# A nanobody against a DUF1499 domain-containing protein

Target, from Thermoactinomycetaceae (possibly one domain of the protein): MSGMKRFFSGITETGEHAAETDLKTHYYRARAAEAGERLLQLPKQNPSFKLIHYDQERGEVMFEYKNALGLTHDIVVTIFSITPIRSAVDIHAAIRGRIFDFGWNRKIVRLIYAHLNQTLTTESGA

Starting nanobody: QVQLQESGGGLVQAGDSLRLSCAASGRTFNIWLMGWFRQAPGKEREFVAASAYGTDVADSVKGRFTISRNNAKNTVYLQMNSLKPEDTAVYYCVAVVRDSDDDDDLADLEAYWGQGTQVTVSS

Modelled complex:
């Protein structure tokens, strides 16, 4: 039921209650500023990402992602300070002007988390 | 590598129908998405329709164009009804594949394009 509704939406969001593990909120042993700095390096490793804005006070990093068809996805990565040394990261990805993302939003989310998982220490959410 | 062969274009009158076909050959196992773009003279290439886990059709042709796919033949079709002069363009088939020897959900996707087929709609 919930997964079918996402096929008819151009939006993918992560969260604590996501059905798929890949779309659950990820946690890191890192200050929010450190997580933000790691995200700023993502376009260097994957040029399909373009950094649009980093709002350090709000903990928001905004990207555009240009897929293989030349279509644009708008991405907001939100970093929450859980403790001074622990952060949570959520991702919102939306294909611009479309109802269907053809599964690309999920791949984008997985690419962002893979980058963070390679550059920060992961922690469980519980 | 994937090669794409479009067919079905031509000259028609406004209100007519056409059906475009695009057959994929080569390493077709990894094809994730097939679809259509079009480009009118002096304009940018624009999305028309695509089929992957579902279908999507551009607003300008919604209700008039339908995409369908025959996976056994690695062929995608674009049924174009109620054609208008503004539909005049070169129509390009596209296939999106995973360009990796090892299957990896994190691998970037690669697009392959056909050479295009002309559709001309006279008033």
């Amino acid at each position: 039921m919930s997964g079918m509704k996402r096929f008819f939406s151009g939006i993918t969001e992560t969260g604590e209650h996501a059905a798929e593990t890949d779309l659950k909120t990820h946690y890191y042993r890192a200050r929010a500023a450190e997580a933000g700095e790691r995200l700023l390096q993502l376009p260097k490793q994957n040029p399909s990402f373009k950094l649009i804005h980093y709002d350090q006070e709000r903990g928001e990093v905004m990207f555009e992602y240009k897929n293989a068809l030349g279509l644009t996805h708008d991405i907001v990565v939100t970093i929450f300070s859980i403790t001074p040394i622990r952060s949570a990261v959520d991702i919102h990805a939306a294909i611009r002007g479309r109802i269907f993302d053809f599964g690309w939003n999920r791949k984008i989310v997985r690419l962002i988390y893979a980058h963070l998982n390679q550059t920060l220490t992961t922690e469980s959410g519980a | 590598q994937v090669q794409l062969q479009e067919s079905g274009g031509g000259l028609v009158q406004a209100g007519d129908s056409l059906r475009l076909s695009c057959a994929a050959s080569g390493r077709t196992f990894n094809i994730w998405l097939m679809g259509w773009f079009r480009q009118a003279p002096g304009k940018e290439r624009e999305f028309v329709a695509a089929s992957a886990y579902g279908t999507d059709v551009a607003d300008s042709v919604k209700g008039r164009f339908t995409i369908s796919r025959n996976n056994a033949k690695n062929t995608v079709y674009l049924q174009m009804n109620s054609l208008k002069p503004e539909d005049t363009a070169v129509y390009y088939c596209v296939a999106v594949v995973r360009d990796s020897d090892d299957d990896d959900d994190l691998a970037d996707l690669e697009a392959y394009w056909g050479q295009g087929t002309q559709v001309t709609v006279s008033s």

The target site combined loop residues (Ala68, Leu69, Arg98, Phe100, Phe102, Gly103) with helical ones (Trp104, Lys107, Arg110, Leu111, Ala114). Numbering ran sequentially along each chain, without an antibody scheme. All structures and outcomes were computed rather than measured, with binding predicted from a model's score for the interface.

## CDR2 and CDR3 around the target's Phe102 and Trp104

Trial 1 put glutamine in place of Ala50, a CDR2 residue resting against the target's Phe102. Predicted affinity decreased. The variant could not be placed with confidence, but the position may have lacked room for a longer, polar side chain.

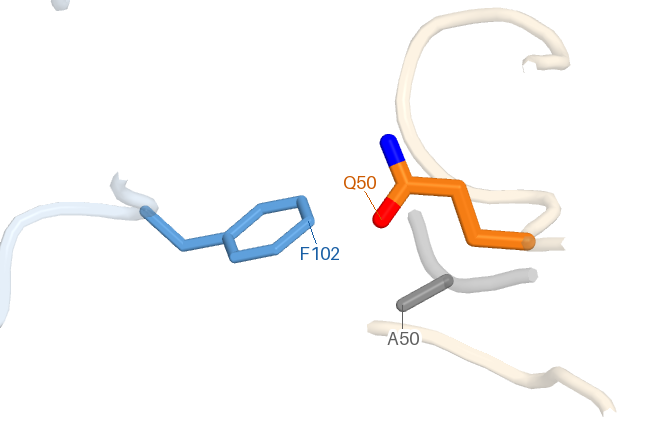
Glutamine (orange) in place of Ala50 (gray), with the target's Phe102 in blue. Each close-up shows one of several predicted models, with close polar atoms joined by dashes; the text follows the consensus of the predictions, so the two can differ.

Trial 2 tested isoleucine in place of both Gly54 in CDR2, which grazed the target's Phe102, and Leu109 in CDR3, which lay against its Trp104 and Lys107. The pair underperformed the starting design in silico. No reliable pose emerged to show which branched side chain was responsible.

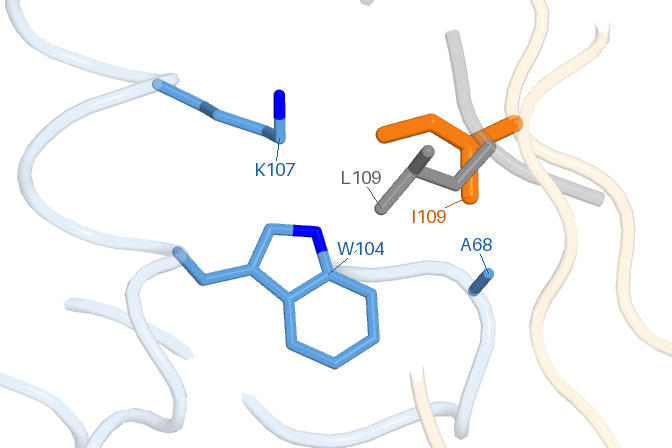
Isoleucine in place of Leu109, overlaid on the earlier pose, with the target's Ala68, Trp104 and Lys107.

Trial 3 introduced serine in place of Val96, a CDR3 residue touching the target's Leu69 and Trp104. Predicted binding was weaker, and the starting design remained the running best. The pose was uncertain, though a small hydroxyl group probably suited these hydrophobic neighbours poorly.

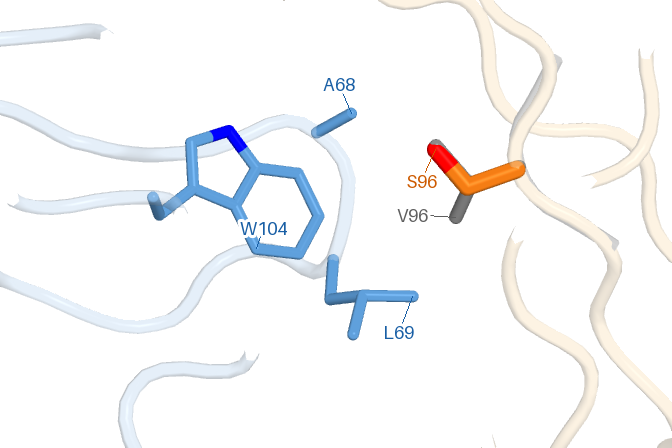
Serine in place of Val96, overlaid on the earlier pose, with the target's Ala68, Leu69 and Trp104.

Trial 4 combined arginine in place of Gly54, beside the target's Phe102, with aspartate in place of Leu109, against its Trp104 and Lys107. Predicted affinity increased, making this the running best. Arg54 reached the target's Phe100, while Asp109 hydrogen-bonded to Trp104 and formed a salt bridge with Lys107. The binder's Leu33 and Tyr53 also gained contact with the target's Trp104 and Phe102, respectively. A carboxylate plausibly suited the indole NH and lysine charge better than leucine had, but neither change was tested alone.

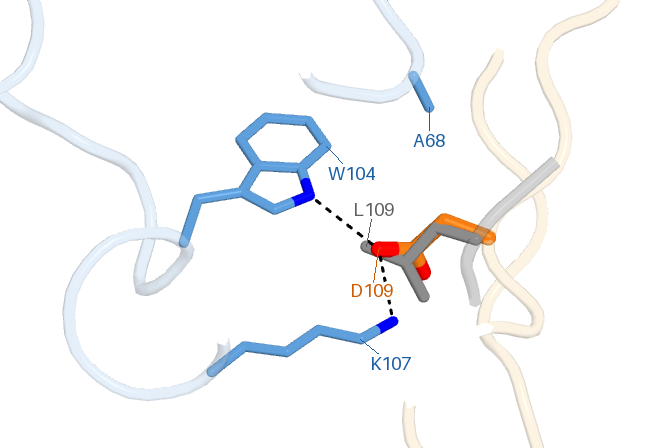
Aspartate in place of Leu109, with the target's Ala68, Trp104 and Lys107.

## The rim of the interface

Trial 5 put tyrosine in place of Asp103, a CDR3 residue with no lasting target contact. The change was predicted to be tolerated, without gain, and was not kept. Tyrosine also found no partner. Elsewhere, the binder's Asp105 formed a salt bridge with the target's Arg110, perhaps offset by the binder's Arg98 approaching the target's similarly charged Lys107.

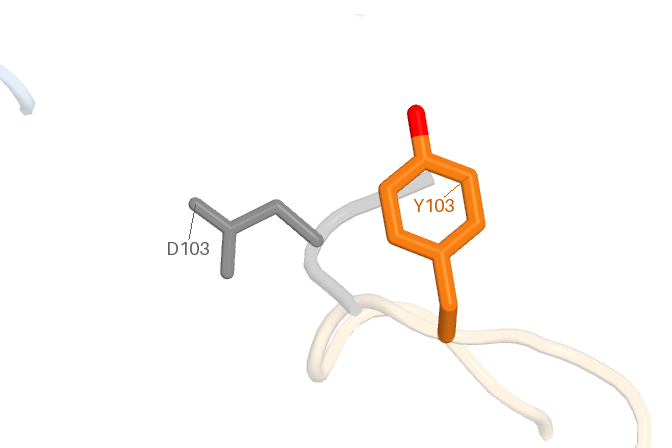
Tyrosine in place of Asp103, with the old binder overlaid on the new pose and no target residue nearby.

Trial 6 tried valine in place of Tyr53, which leaned on the target's Phe102 from CDR2. Predicted affinity was about the same, and the running best stood. Valine made no persistent contact, suggesting that the ring's packing had contributed little.

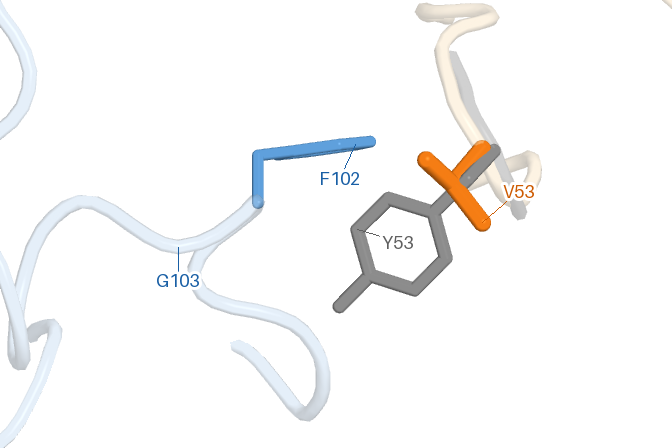
Valine in place of Tyr53, with the target's Phe102 and Gly103.

Trial 7 paired CDR3 changes: glutamate in place of the unengaged Asp103, and arginine in place of Ala111, which touched the target's Ala68. The variant was inferior by the score. Glu103 made a backbone hydrogen bond with the target's Arg110, and Arg111 bonded to the backbone of Ala68, but the binder's Val96 lost the target's Trp104. The polar gains may not have repaid that lost packing.

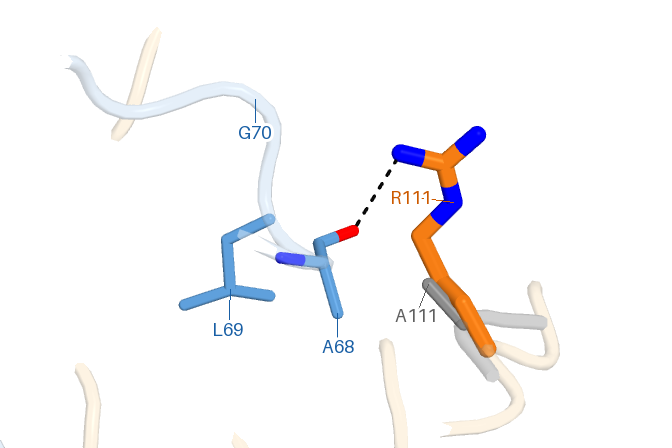
Arginine in place of Ala111, with the target's Ala68, Leu69 and Gly70.

Trial 8 set phenylalanine in place of Arg54, which contacted the target's Phe100, and glycine in place of Asp99, a CDR3 residue without a stable partner. Predicted binding was essentially unchanged, so neither was carried forward. Phe54 only brushed the target's Phe100 and Phe102, and Gly99 its Lys107. The binder's Asp101 gained a salt bridge and backbone hydrogen bond to Arg110, and its Leu106 met Lys107, while its Tyr53 left Phe102. These shifts possibly cancelled out.

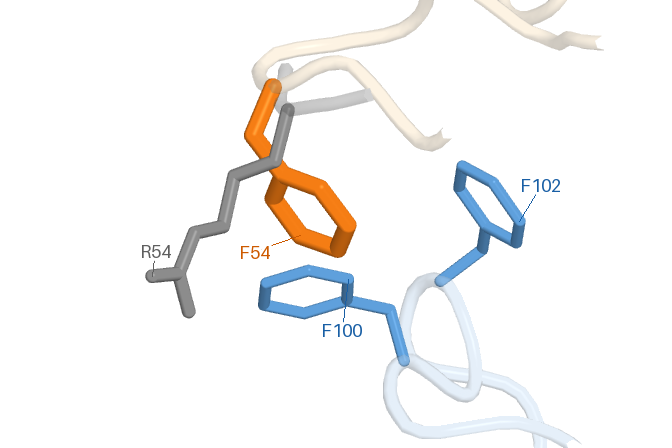
Phenylalanine in place of Arg54, with the target's Phe100 and Phe102.

## The target's helix and phenylalanine loop

Trial 9 put proline in place of Leu106, a CDR3 residue lying across the target's Arg110 and Leu111. This was predicted to be damaging. Proline retained only Leu111, probably because its ring lacked leucine's reach along the helix, and it may also have constrained the loop.

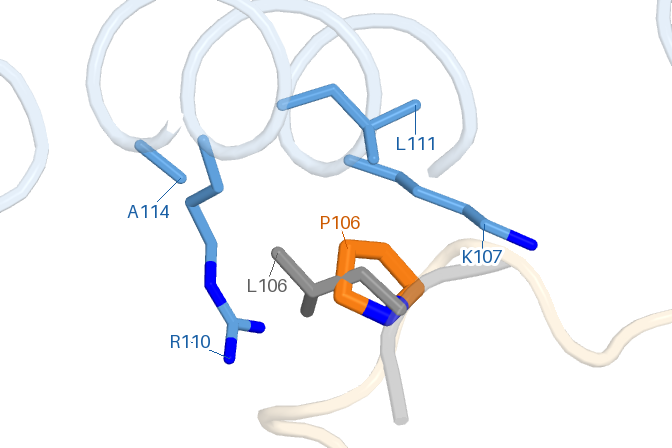
Proline in place of Leu106, with the target's Lys107, Arg110, Leu111 and Ala114.

Trial 10 tested tryptophan in place of Asp56 in CDR2, which formed a salt bridge with the target's Arg98 and touched its Phe100 and Phe102. The variant outperformed the running best in silico and replaced it. Trp56 gave up the salt bridge but lay against both phenylalanines, now joined by framework Phe47. The binder's Trp32 lost Phe102, its Leu33 lost Leu69 and Trp104, and its own Arg98 neared the target's Lys107. A broad indole likely suited the aromatic pair well enough to outweigh those costs.

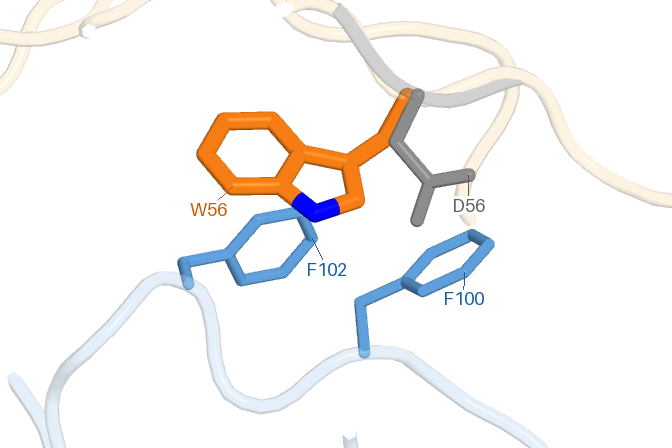
Tryptophan in place of Asp56, with the old binder overlaid on the new pose beside the target's Phe100 and Phe102.

Trial 11 combined arginine in place of Tyr53, now only skimming the target's Phe102 and Gly103, with threonine in place of Asp105 in CDR3, which lightly touched its Lys107 and Arg110. Predicted affinity decreased sharply. Arg53 found no steady partner, while Thr105 rested on Arg110. Adding positive charge and removing negative charge near a basic site may have hurt, but the contacts alone did not explain so large a drop.

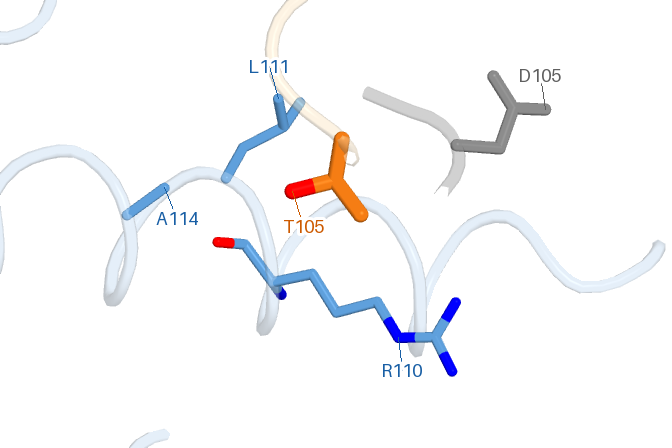
Threonine in place of Asp105, with the target's Arg110, Leu111 and Ala114.

## CDR3 and neighbouring CDR1

Trial 12 introduced serine in place of the binder's Arg98, a CDR3 residue close to the positive charge of the target's Lys107. Predicted binding weakened. Serine held no contact and the pose moved: the binder's Asp108 hydrogen-bonded to the target's Ser48 and Tyr65, while the binder's Leu106 left Leu111 and its Ala107 lost a backbone hydrogen bond to Lys107. Despite the apparent repulsion, arginine may have helped position CDR3.

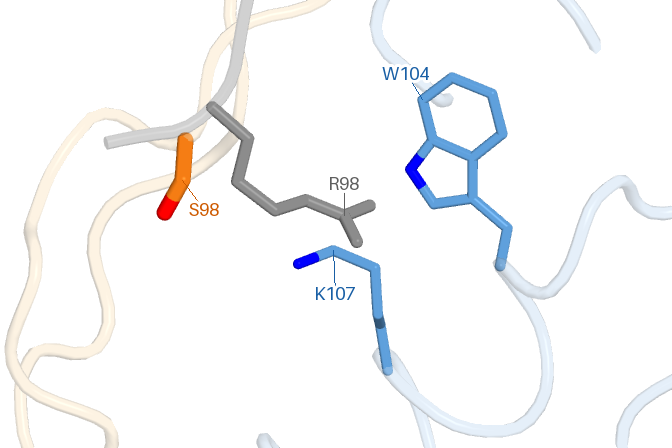
Serine in place of the binder's Arg98, with the target's Trp104 and Lys107.

Trial 13 tried isoleucine in place of Val96, against the target's Leu69 and Trp104. It underperformed in silico. Isoleucine kept the same partners, so the contacts offered no explanation. Together with the serine result, this suggested a hydrophobic space sized for valine.

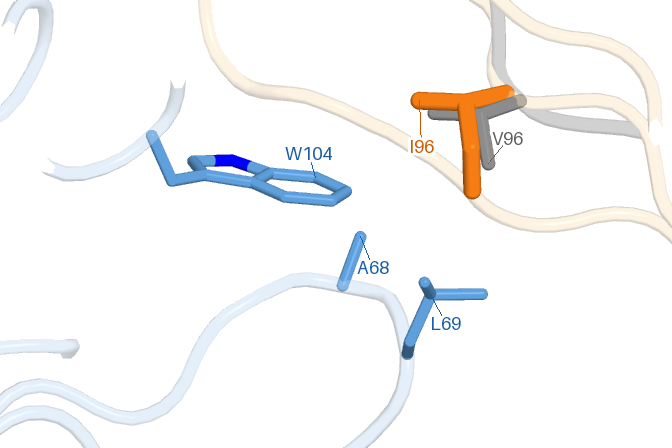
Isoleucine in place of Val96, with the target's Ala68, Leu69 and Trp104.

Trial 14 put glycine in place of Ala107, a CDR3 residue joined to the target's Lys107 by a backbone hydrogen bond. The variant was superior by the score and became the running best. That bond persisted, the binder's Arg98 settled against Lys107, and its Asp104 gained a backbone hydrogen bond to the target's Arg110. Glycine's flexibility probably let the loop fit the helix more closely.

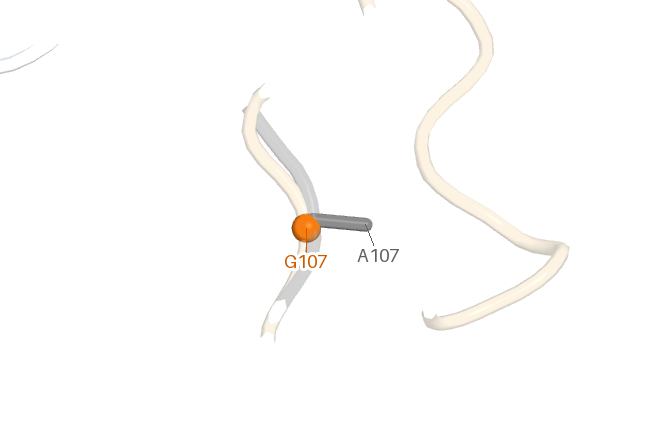
Glycine in place of Ala107, with no target residue close enough to be drawn.

Trial 15 tested serine in place of Phe29, a CDR1 residue with no regular target contact. Predicted affinity held about level, and the change was not kept. Serine was equally unengaged, consistent with a position outside the interface.

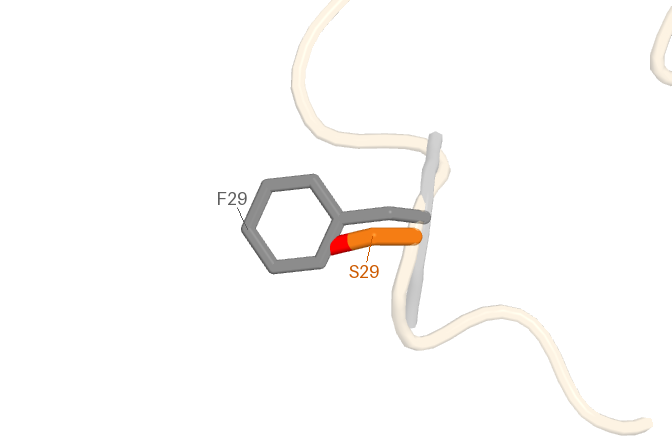
Serine in place of Phe29, with no target residue nearby.

Trial 16 paired tyrosine in place of the binder's Arg98, which lay along the target's Lys107, with glutamate in place of Asp109, which touched and hydrogen-bonded to Trp104 and formed a salt bridge with Lys107. Predicted binding was far weaker. Tyr98 scarcely reached Lys107. Glu109 kept aspartate's interactions, adding packing against Lys107 and a hydrogen bond to the target's Tyr65. At the target's Arg110, a salt bridge from the binder's Asp105 replaced the backbone bond from its Asp104. Either change could have distorted CDR3, although the serine result at position 98 made the loss of arginine a plausible contributor.

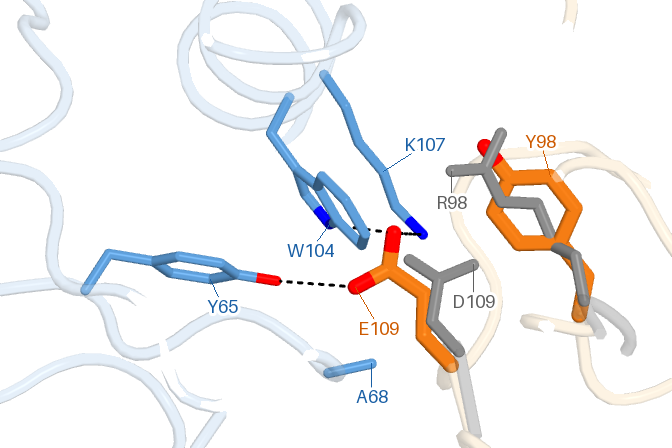
Glutamate in place of Asp109 and tyrosine in place of Arg98, with the target's Tyr65, Ala68, Trp104 and Lys107.

## The whole interface

The best design overall came from trial 14: QVQLQESGGGLVQAGDSLRLSCAASGRTFNIWLMGWFRQAPGKEREFVAASAYRTWVADSVKGRFTISRNNAKNTVYLQMNSLKPEDTAVYYCVAVVRDSDDDDDLGDDEAYWGQGTQVTVSS

It carried arginine in place of Gly54, tryptophan in place of Asp56, glycine in place of Ala107 and aspartate in place of Leu109. Its predicted binding was far stronger than the starting design's, and its interface was modelled with confidence.

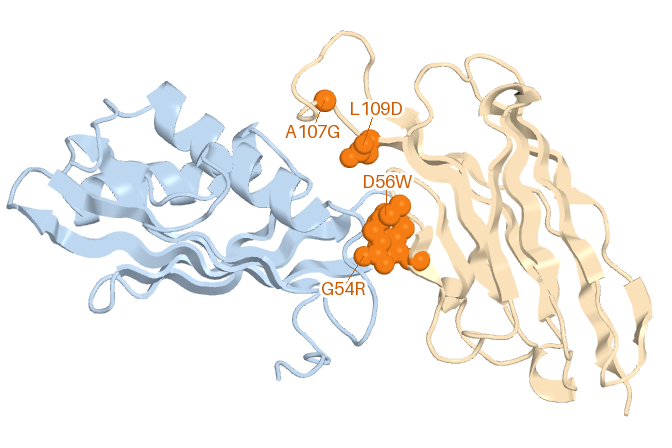
The final complex, with the target pale blue, the binder pale orange and the side chains that differ from the start as orange spheres.

The predictions favored aromatic binder residues, Trp56 and Phe47, against the target's Phe100 and Phe102, with a small Ala50 alongside. The target's Leu69 sat among the binder's hydrophobic Phe37, Val94, Val96 and Trp113, and valine was preferred at 96 over both serine and isoleucine. Along the target's helix, the favored binder offered leucine at 106 to Arg110 and Leu111, flexible glycine at 107, arginine at 98, and aspartate at 109 to Trp104 and Lys107, though that aspartate was never tested alone.

The predictions argued against glutamine at binder position 50, proline at 106 and replacing the binder's Arg98. They also disfavored Arg53 with Thr105, Glu103 with Arg111, Tyr98 with Glu109, and isoleucine at both 54 and 109. Extra polar contacts did not reliably raise predicted affinity when existing packing or backbone bonds were lost.